The target is a 2Fe-2S ferredoxin-type domain-containing protein from a Gammaproteobacteria bacterium.

Target sequence: MAKQQMSITVNGDLHELLVSDRQTLLDVIRDQLSLTGTKRGCTTGACGVCTINNEQGEAIFSCLTHALEWDGESITTIEGLESNGELDAMQTAFIEHGALQCGFCTPGVIMSAKAVVNKYPQPTEEQINAGMAGVLCRCTGHIKVKQAIRNDHRIRTRAHQND

Starting minibinder sequence: PLSRANRERLLREMEKIADESESPLVRRLMKRQVERLKREGFKYAEEVENAMVEIENELTDHRDKMALERAYDRLMRVVDEVEAEENQ

Modelled complex:
């Protein structure tokens, strides 16, 4: 299998890699970049634990796309949400509402939640349910996750007022 | 903060949703929260949402947790309607 050089920006860092046309984006993230916060689950799109964000802030199932399709693109994984030692508002919301019970599902849940609020900063219940439909999580109470999503805006607004 | 009419609407809907729950435990705990919110008063829809989270923390049985989740979805749709009315 021939390998091709590609470049990809992950969490703001440019990487130049040799990849084959059979490698998924998830393979590159986990196996070549050692960013293991993005989990390998069903690999069929049913569980959503592999979710990352593209440059537009949209949810992408990294296991369903070939790495070479991302040449020249930018993505954000769970490791990239923290900035300057400070957690993202969504991570803070999850902690404050006790939405974190285990580490396997949580990265995918948070990245999917980020995609919801990137599109709808103050989402309705219907918008939350639609955006989170692709993430199967049995480790965390669904109410606490939804509460955290609803309160991301409040936490972001609170931080700006304190600056 | 919510108007008096909308606070009263939320409490009525919460009690109705409690009465229709398939879990006797969820029904009992939700009604207890309704009575607390009536007695203590509240200003913001978030206080009703927080009451639902307090109930979830008391539950251990998966079936009760699922019943609470269904009640939560119904209640939060009412909250969405109420907050939309307050912002008009």
């Amino acid at each position: 299998m021939a390998k091709q050089q590609m470049s990809i920006t992950v969490n703001g860092d440019l990487h130049e890699l040799l990849v084959s046309d059979r490698q998924t984006l998830l393979d590159v993230i986990r196996d070549q970049l050692s960013l293991t916060g993005t989990k390998r689950g069903c690999t069929t799109g049913a569980c959503g634990v592999c979710t990352i964000n593209n440059e537009q802030g949209e949810a992408i199932f990294s296991c369903l796309t070939h790495a070479l399709e991302w040449d020249g693109e930018s993505i954000t994984t769970i490791e990239g949400l923290e900035s300057n030692g400070e957690l993202d508002a969504m991570q803070t919301a999850f902690i404050e509402h006790g939405a974190l019970q285990c580490g396997f599902c949580t990265p995918g849940v948070i990245m999917s939640a980020k995609a919801v609020v990137n599109k709808y900063p103050q989402p309705t219940e219907e918008q939350i349910n639609a955006g989170m439909a692709g993430v199967l999580c049995r480790c965390t109470g669904h109410i606490k996750v939804k509460q955290a999503i609803r309160n991301d805006h409040r936490i972001r607004t609170r931080a700006h007022q304190n600056d | 903060p919510l108007s008096r009419a909308n606070r009263e609407r939320l409490l009525r809907e919460m009690e109705k949703i409690a009465d229709e729950s398939e879990s006797p435990l969820v029904r009992r705990l939700m009604k207890r929260q309704v009575e607390r919110l009536k007695r203590e008063g509240f200003k913001y829809a978030e206080e009703v949402e927080n009451a639902m989270v307090e109930i979830e923390n008391e539950l251990t049985d998966h079936r009760d947790k699922m019943a609470l989740e269904r009640a939560y979805d119904r209640l939060m749709r009412v909250v969405d309607e109420v907050e939309a009315e307050e912002n008009q």

Every structure and outcome here is a computed prediction, untested by experiment.

Do the binder swaps E56P, L68E and D80L together reduce predicted binding? Yes, sharply, compared with the parent, meaning the best design so far. In the parent, E56 on helix 3 and L68 on helix 4 rest against target I143, while D80 forms a salt bridge with target R150 and hydrogen-bonds to the backbone of target E125. The candidate has no reliable placement on the target. Proline can disrupt a helix, glutamate suits a greasy contact poorly, and leucine cannot replace aspartate's polar bonds, so any of them could be responsible.

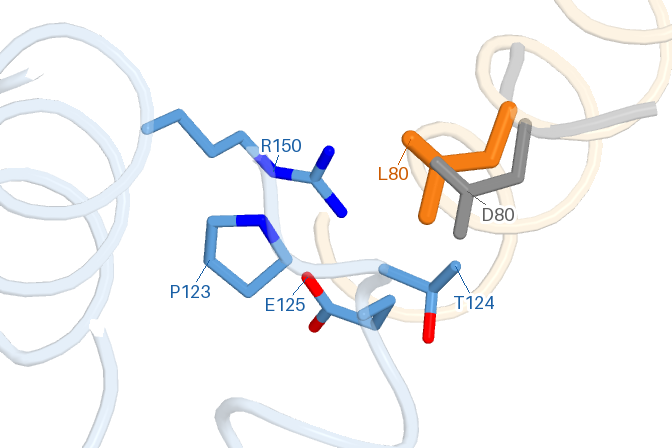
D80L, with the variant laid onto the earlier design's pose near target T124, E125 and R150; close-ups show the old side chain in gray, the new in orange and target residues in blue. Only one of the repeated predictions is pictured each time, with dashes for its possible hydrogen bonds; a bond that most other predictions lack is treated as absent in the text.

How do E46P and E69L change predicted binding? They erode it. Binder E46, on helix 3, only grazes target N151, whereas E69, on helix 4, leans on target H142 and hydrogen-bonds to it. The model cannot settle on a pose for this candidate. Either a proline-strained helix or the loss of that hydrogen bond could explain the drop.

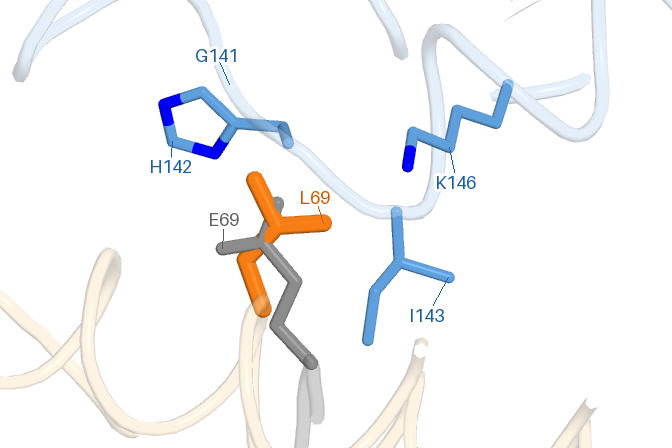
E69L beside target H142, I143 and K146.

True or false: the V53I, E69D candidate is predicted to bind less tightly than the parent? True, it binds less tightly in the model, and its position becomes uncertain. Both swaps look mild, but isoleucine adds bulk where binder V53, on helix 3, meets target K144, and the shorter aspartate may fall short of target H142. Their effects cannot be separated.

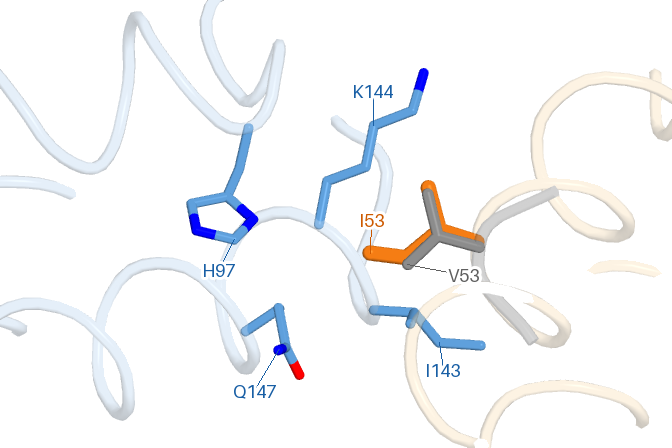
V53I beside target I143, K144 and Q147.

Is the binder predicted to bind better with E85A? No, about the same. Neither side chain at this position, near the end of helix 4, keeps up any contact with the target, which probably explains the indifference. The starting design remains the parent.

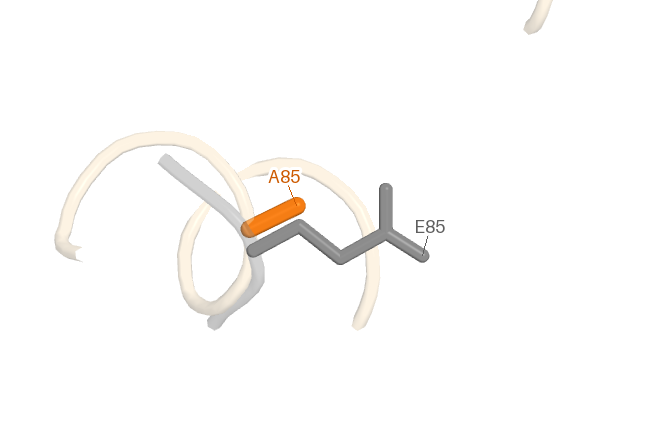
E85A, with no target residue close enough to draw.

Does M76D reduce predicted binding? Yes, greatly. Binder M76, on helix 4, lies against target E125 and R150, and with aspartate there the model finds no convincing arrangement. A short, charged side chain probably cannot fill the space that methionine occupies, and E125 may also repel it.

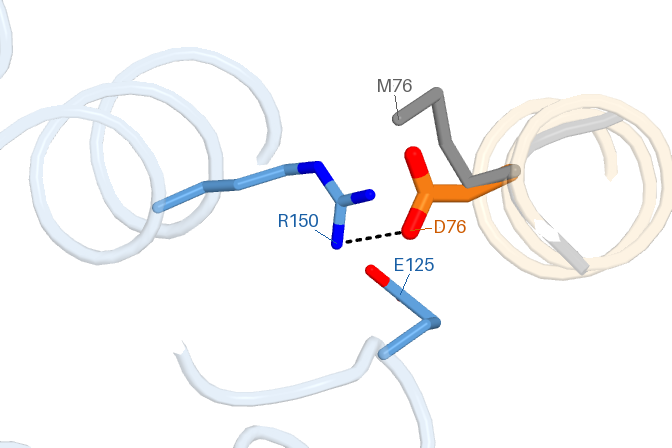
M76D beside target E125 and R150.

What do N50T and N57W do to predicted binding? They erode it severely. Both binder asparagines sit on helix 3, where N50 hydrogen-bonds to target Q147 and N57 to target K144. Threonine has less reach and tryptophan is far bulkier, so either could upset these bonds, but the candidate's pose is too uncertain to show how.

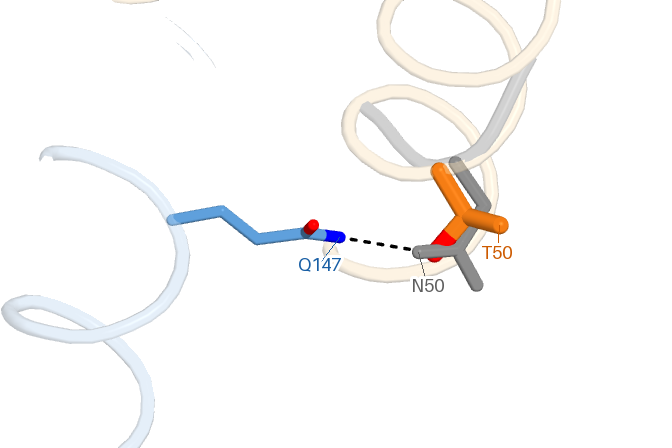
N50T beside target Q147.

True or false: the E46I, H62E candidate is predicted to bind less tightly than the parent? False; it is expected to bind more tightly. Where binder E46 merely brushed target N151, isoleucine settles against target R154, perhaps using the hydrocarbon stretch of the arginine. Binder position 62, on helix 4, has no lasting contact before or after. The new packing is a plausible cause, though neither swap is tried alone. Both carry forward into the new parent.

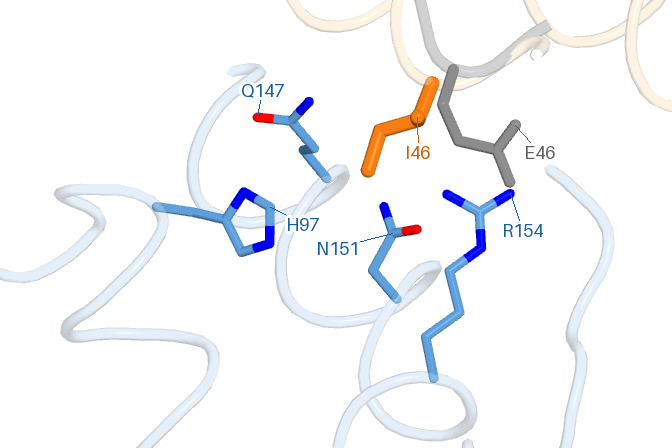
E46I beside target N151 and R154.

Is the binder predicted to bind better with N57D? Yes, better. The hydrogen bond from binder N57 to target K144 becomes a salt bridge, and binder E56 gains contact with target G141. Aspartate keeps nearly the same shape while adding a negative charge, which likely suits the positive lysine. This candidate becomes the parent.

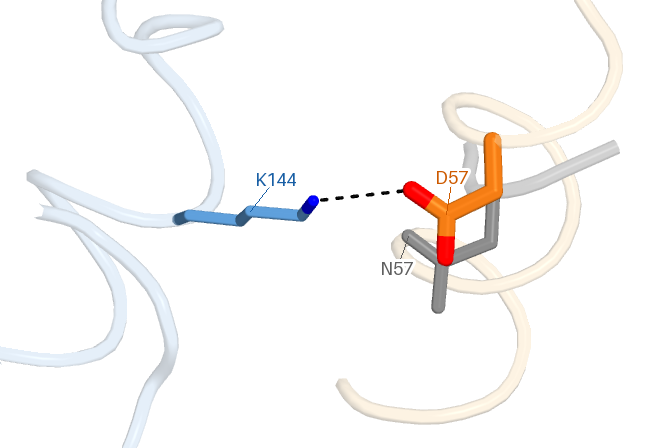
N57D beside target K144.

Does E56Q reduce predicted binding? Yes, it reduces it. Binder E56 rests on target G141 and I143; glutamine keeps I143, loses G141 and gains a hydrogen bond to target H142. Binder R77 also picks up contact with target E125. These gains evidently do not compensate, perhaps because the swap removes a negative charge near target K144.

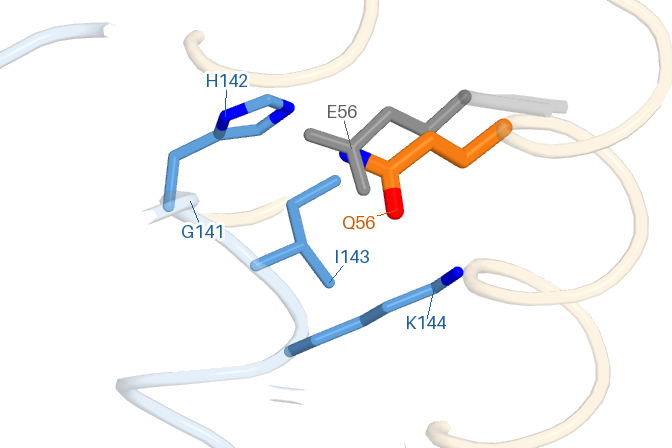
E56Q beside target G141, H142, I143 and K144.

How do V53F and E62F change predicted binding? They erode it badly, leaving no dependable pose. In the current parent, binder V53 sits against target K144, and binder E62 now shows a salt bridge with target R138. A phenyl ring may crowd the first site and cannot pair with a charge at the second, so the blame cannot be assigned to either alone.

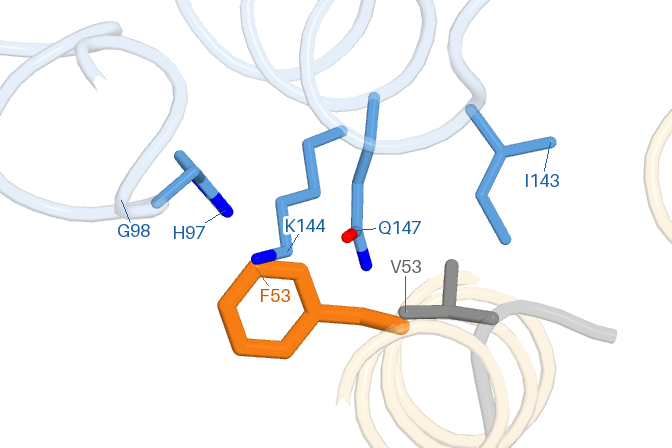
V53F beside target I143, K144 and Q147.

True or false: the M76R candidate is predicted to bind less tightly than the parent? True, far less tightly in the model, which no longer places it with confidence. Arginine might seem a partner for target E125, but it also brings positive charge toward target R150. With both charges now faring poorly, this spot seems to prefer methionine's neutral packing.

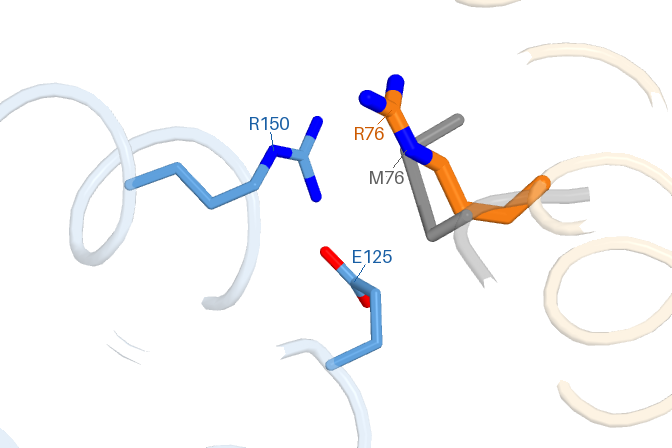
M76R beside target E125 and R150.

Is the binder predicted to bind better with K65E, D73E and D80F, all on helix 4? No, much worse, and its placement is unresolved. In the parent, K65 has no persistent target contact, while D73 pairs with target K146 but lies near the like charge of target E125. Lengthening D73 could disturb that balance. Phenylalanine, meanwhile, cannot make D80's bonds to target R150 and the E125 backbone. Any of the swaps may contribute.

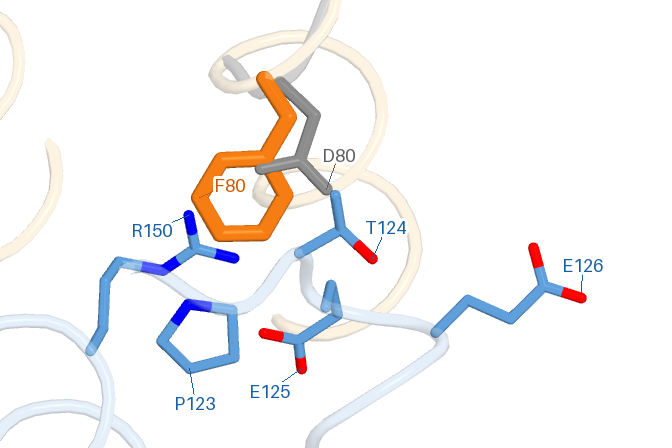
D80F, with the variant laid onto the earlier design's pose near target T124, E125 and R150.

Does V53S reduce predicted binding? No, it increases it. Valine simply presses against target K144, whereas serine hydrogen-bonds to it through both side chain and backbone. A small polar residue seems to suit this lysine, which is consistent with the losses in the candidates carrying isoleucine or phenylalanine here, although those had other swaps too. V53S joins the parent.

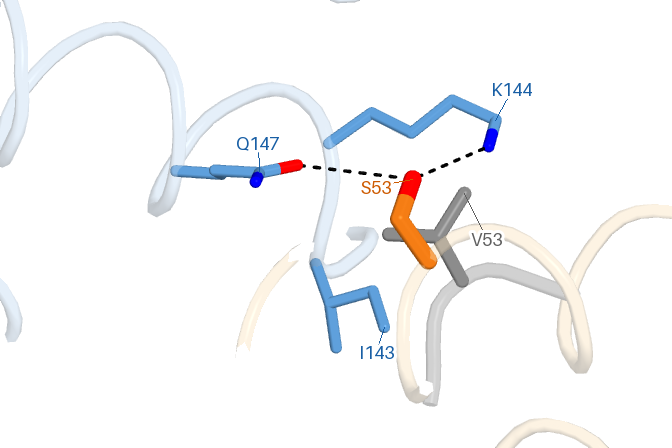
V53S beside target I143, K144 and Q147.

What do M76W and R77N do to predicted binding? They erode it heavily. Tryptophan keeps methionine's contacts with target E125 and R150 and extends to target T124 and I128, while binder position 77 trades a glancing contact with target E126 for one with E125. However, binder D80 loses its hold on T124 and the E125 backbone, and binder E49 exchanges its hydrogen bond to target N151 for a salt bridge with R150. The large ring may be displacing its neighbors, though R77N could share the blame.

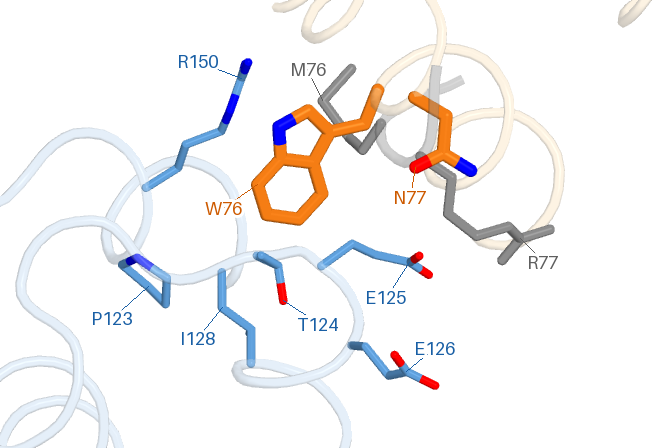
M76W and R77N beside target T124, E125, E126, I128 and R150.

True or false: the M76L candidate is predicted to bind less tightly than the parent? True, the computed loss is large. Leucine still touches target E125 and R150. Binder E49 again gives up target N151 for R150, and binder R77 gains a salt bridge with E125. These contacts do not readily explain such a drop; methionine's slender, flexible chain may simply fit better than a branched one.

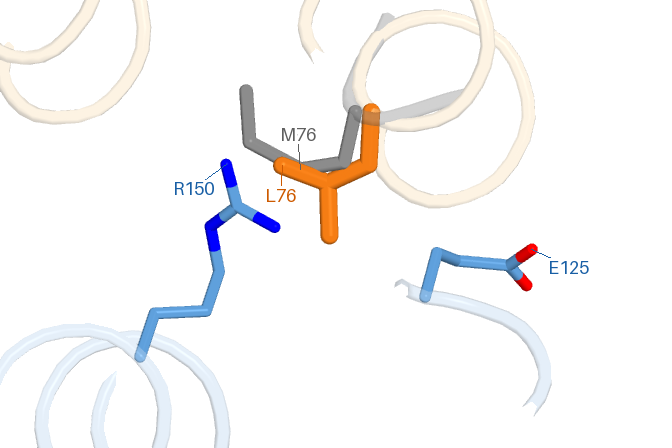
M76L beside target E125 and R150.

Is the binder predicted to bind better with L25K, E56D and E58Q? Yes, better. At binder position 56, aspartate keeps the contact with target I143 and adds packing and a salt bridge with target K144, in keeping with the idea that negative charge helps here. Binder D73 gains a hydrogen bond to target N129, and binder R77 comes to rest on target E125. Positions 25, on helix 2, and 58, on helix 3, make no sustained target contact either way. E56D is the most visible explanation, but it is not tested alone. All three swaps are kept.

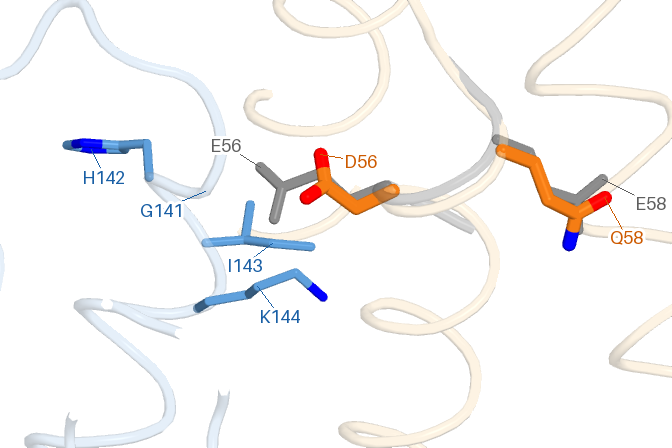
E56D and E58Q, shown with target G141, H142, I143 and K144.

That candidate is the best overall, combining L25K, E46I, V53S, E56D, N57D, E58Q and H62E. It is predicted to bind far better than the starting design, with a confidently modelled interface.

Final sequence: PLSRANRERLLREMEKIADESESPKVRRLMKRQVERLKREGFKYAIEVENAMSEIDDQLTDERDKMALERAYDRLMRVVDEVEAEENQ

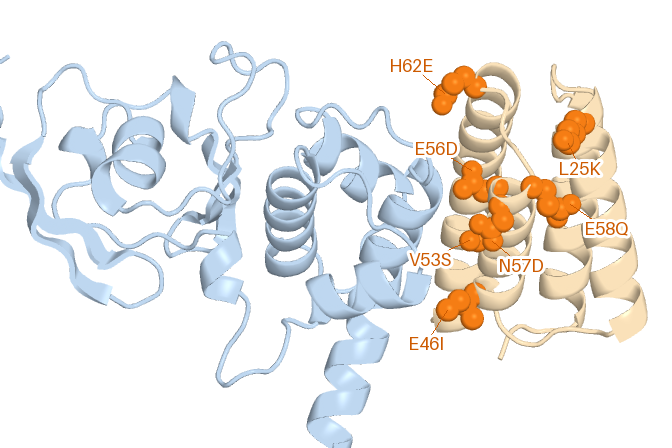
The whole final complex, with the target in pale blue, the binder in pale orange and side chains that differ from the start as orange spheres.

For this target, the predictions favor surrounding its K144 with short polar and acidic side chains from binder helix 3: serine at 53 and aspartate at 56 and 57. On the same helix, the best design has isoleucine at 46 against target N151 and R154, with E49 and N50 engaging target Q147.

On helix 4, the predictions favor keeping the original contacts. Binder L68 and Y72 provide nonpolar packing on target I143, E69 meets target H142, and the acidic D73 and D80 pair with target K146 and R150, respectively. Methionine at 76, against target E125 and R150, fares far better than every replacement tried, even leucine.

The clearest things to avoid are replacing M76 and neutralizing position 56. With less certainty, since these swaps came in combinations, the predictions also discourage proline in helix 3, bulky residues at 53 or 57, changes to E69, and hydrophobic replacements for D80.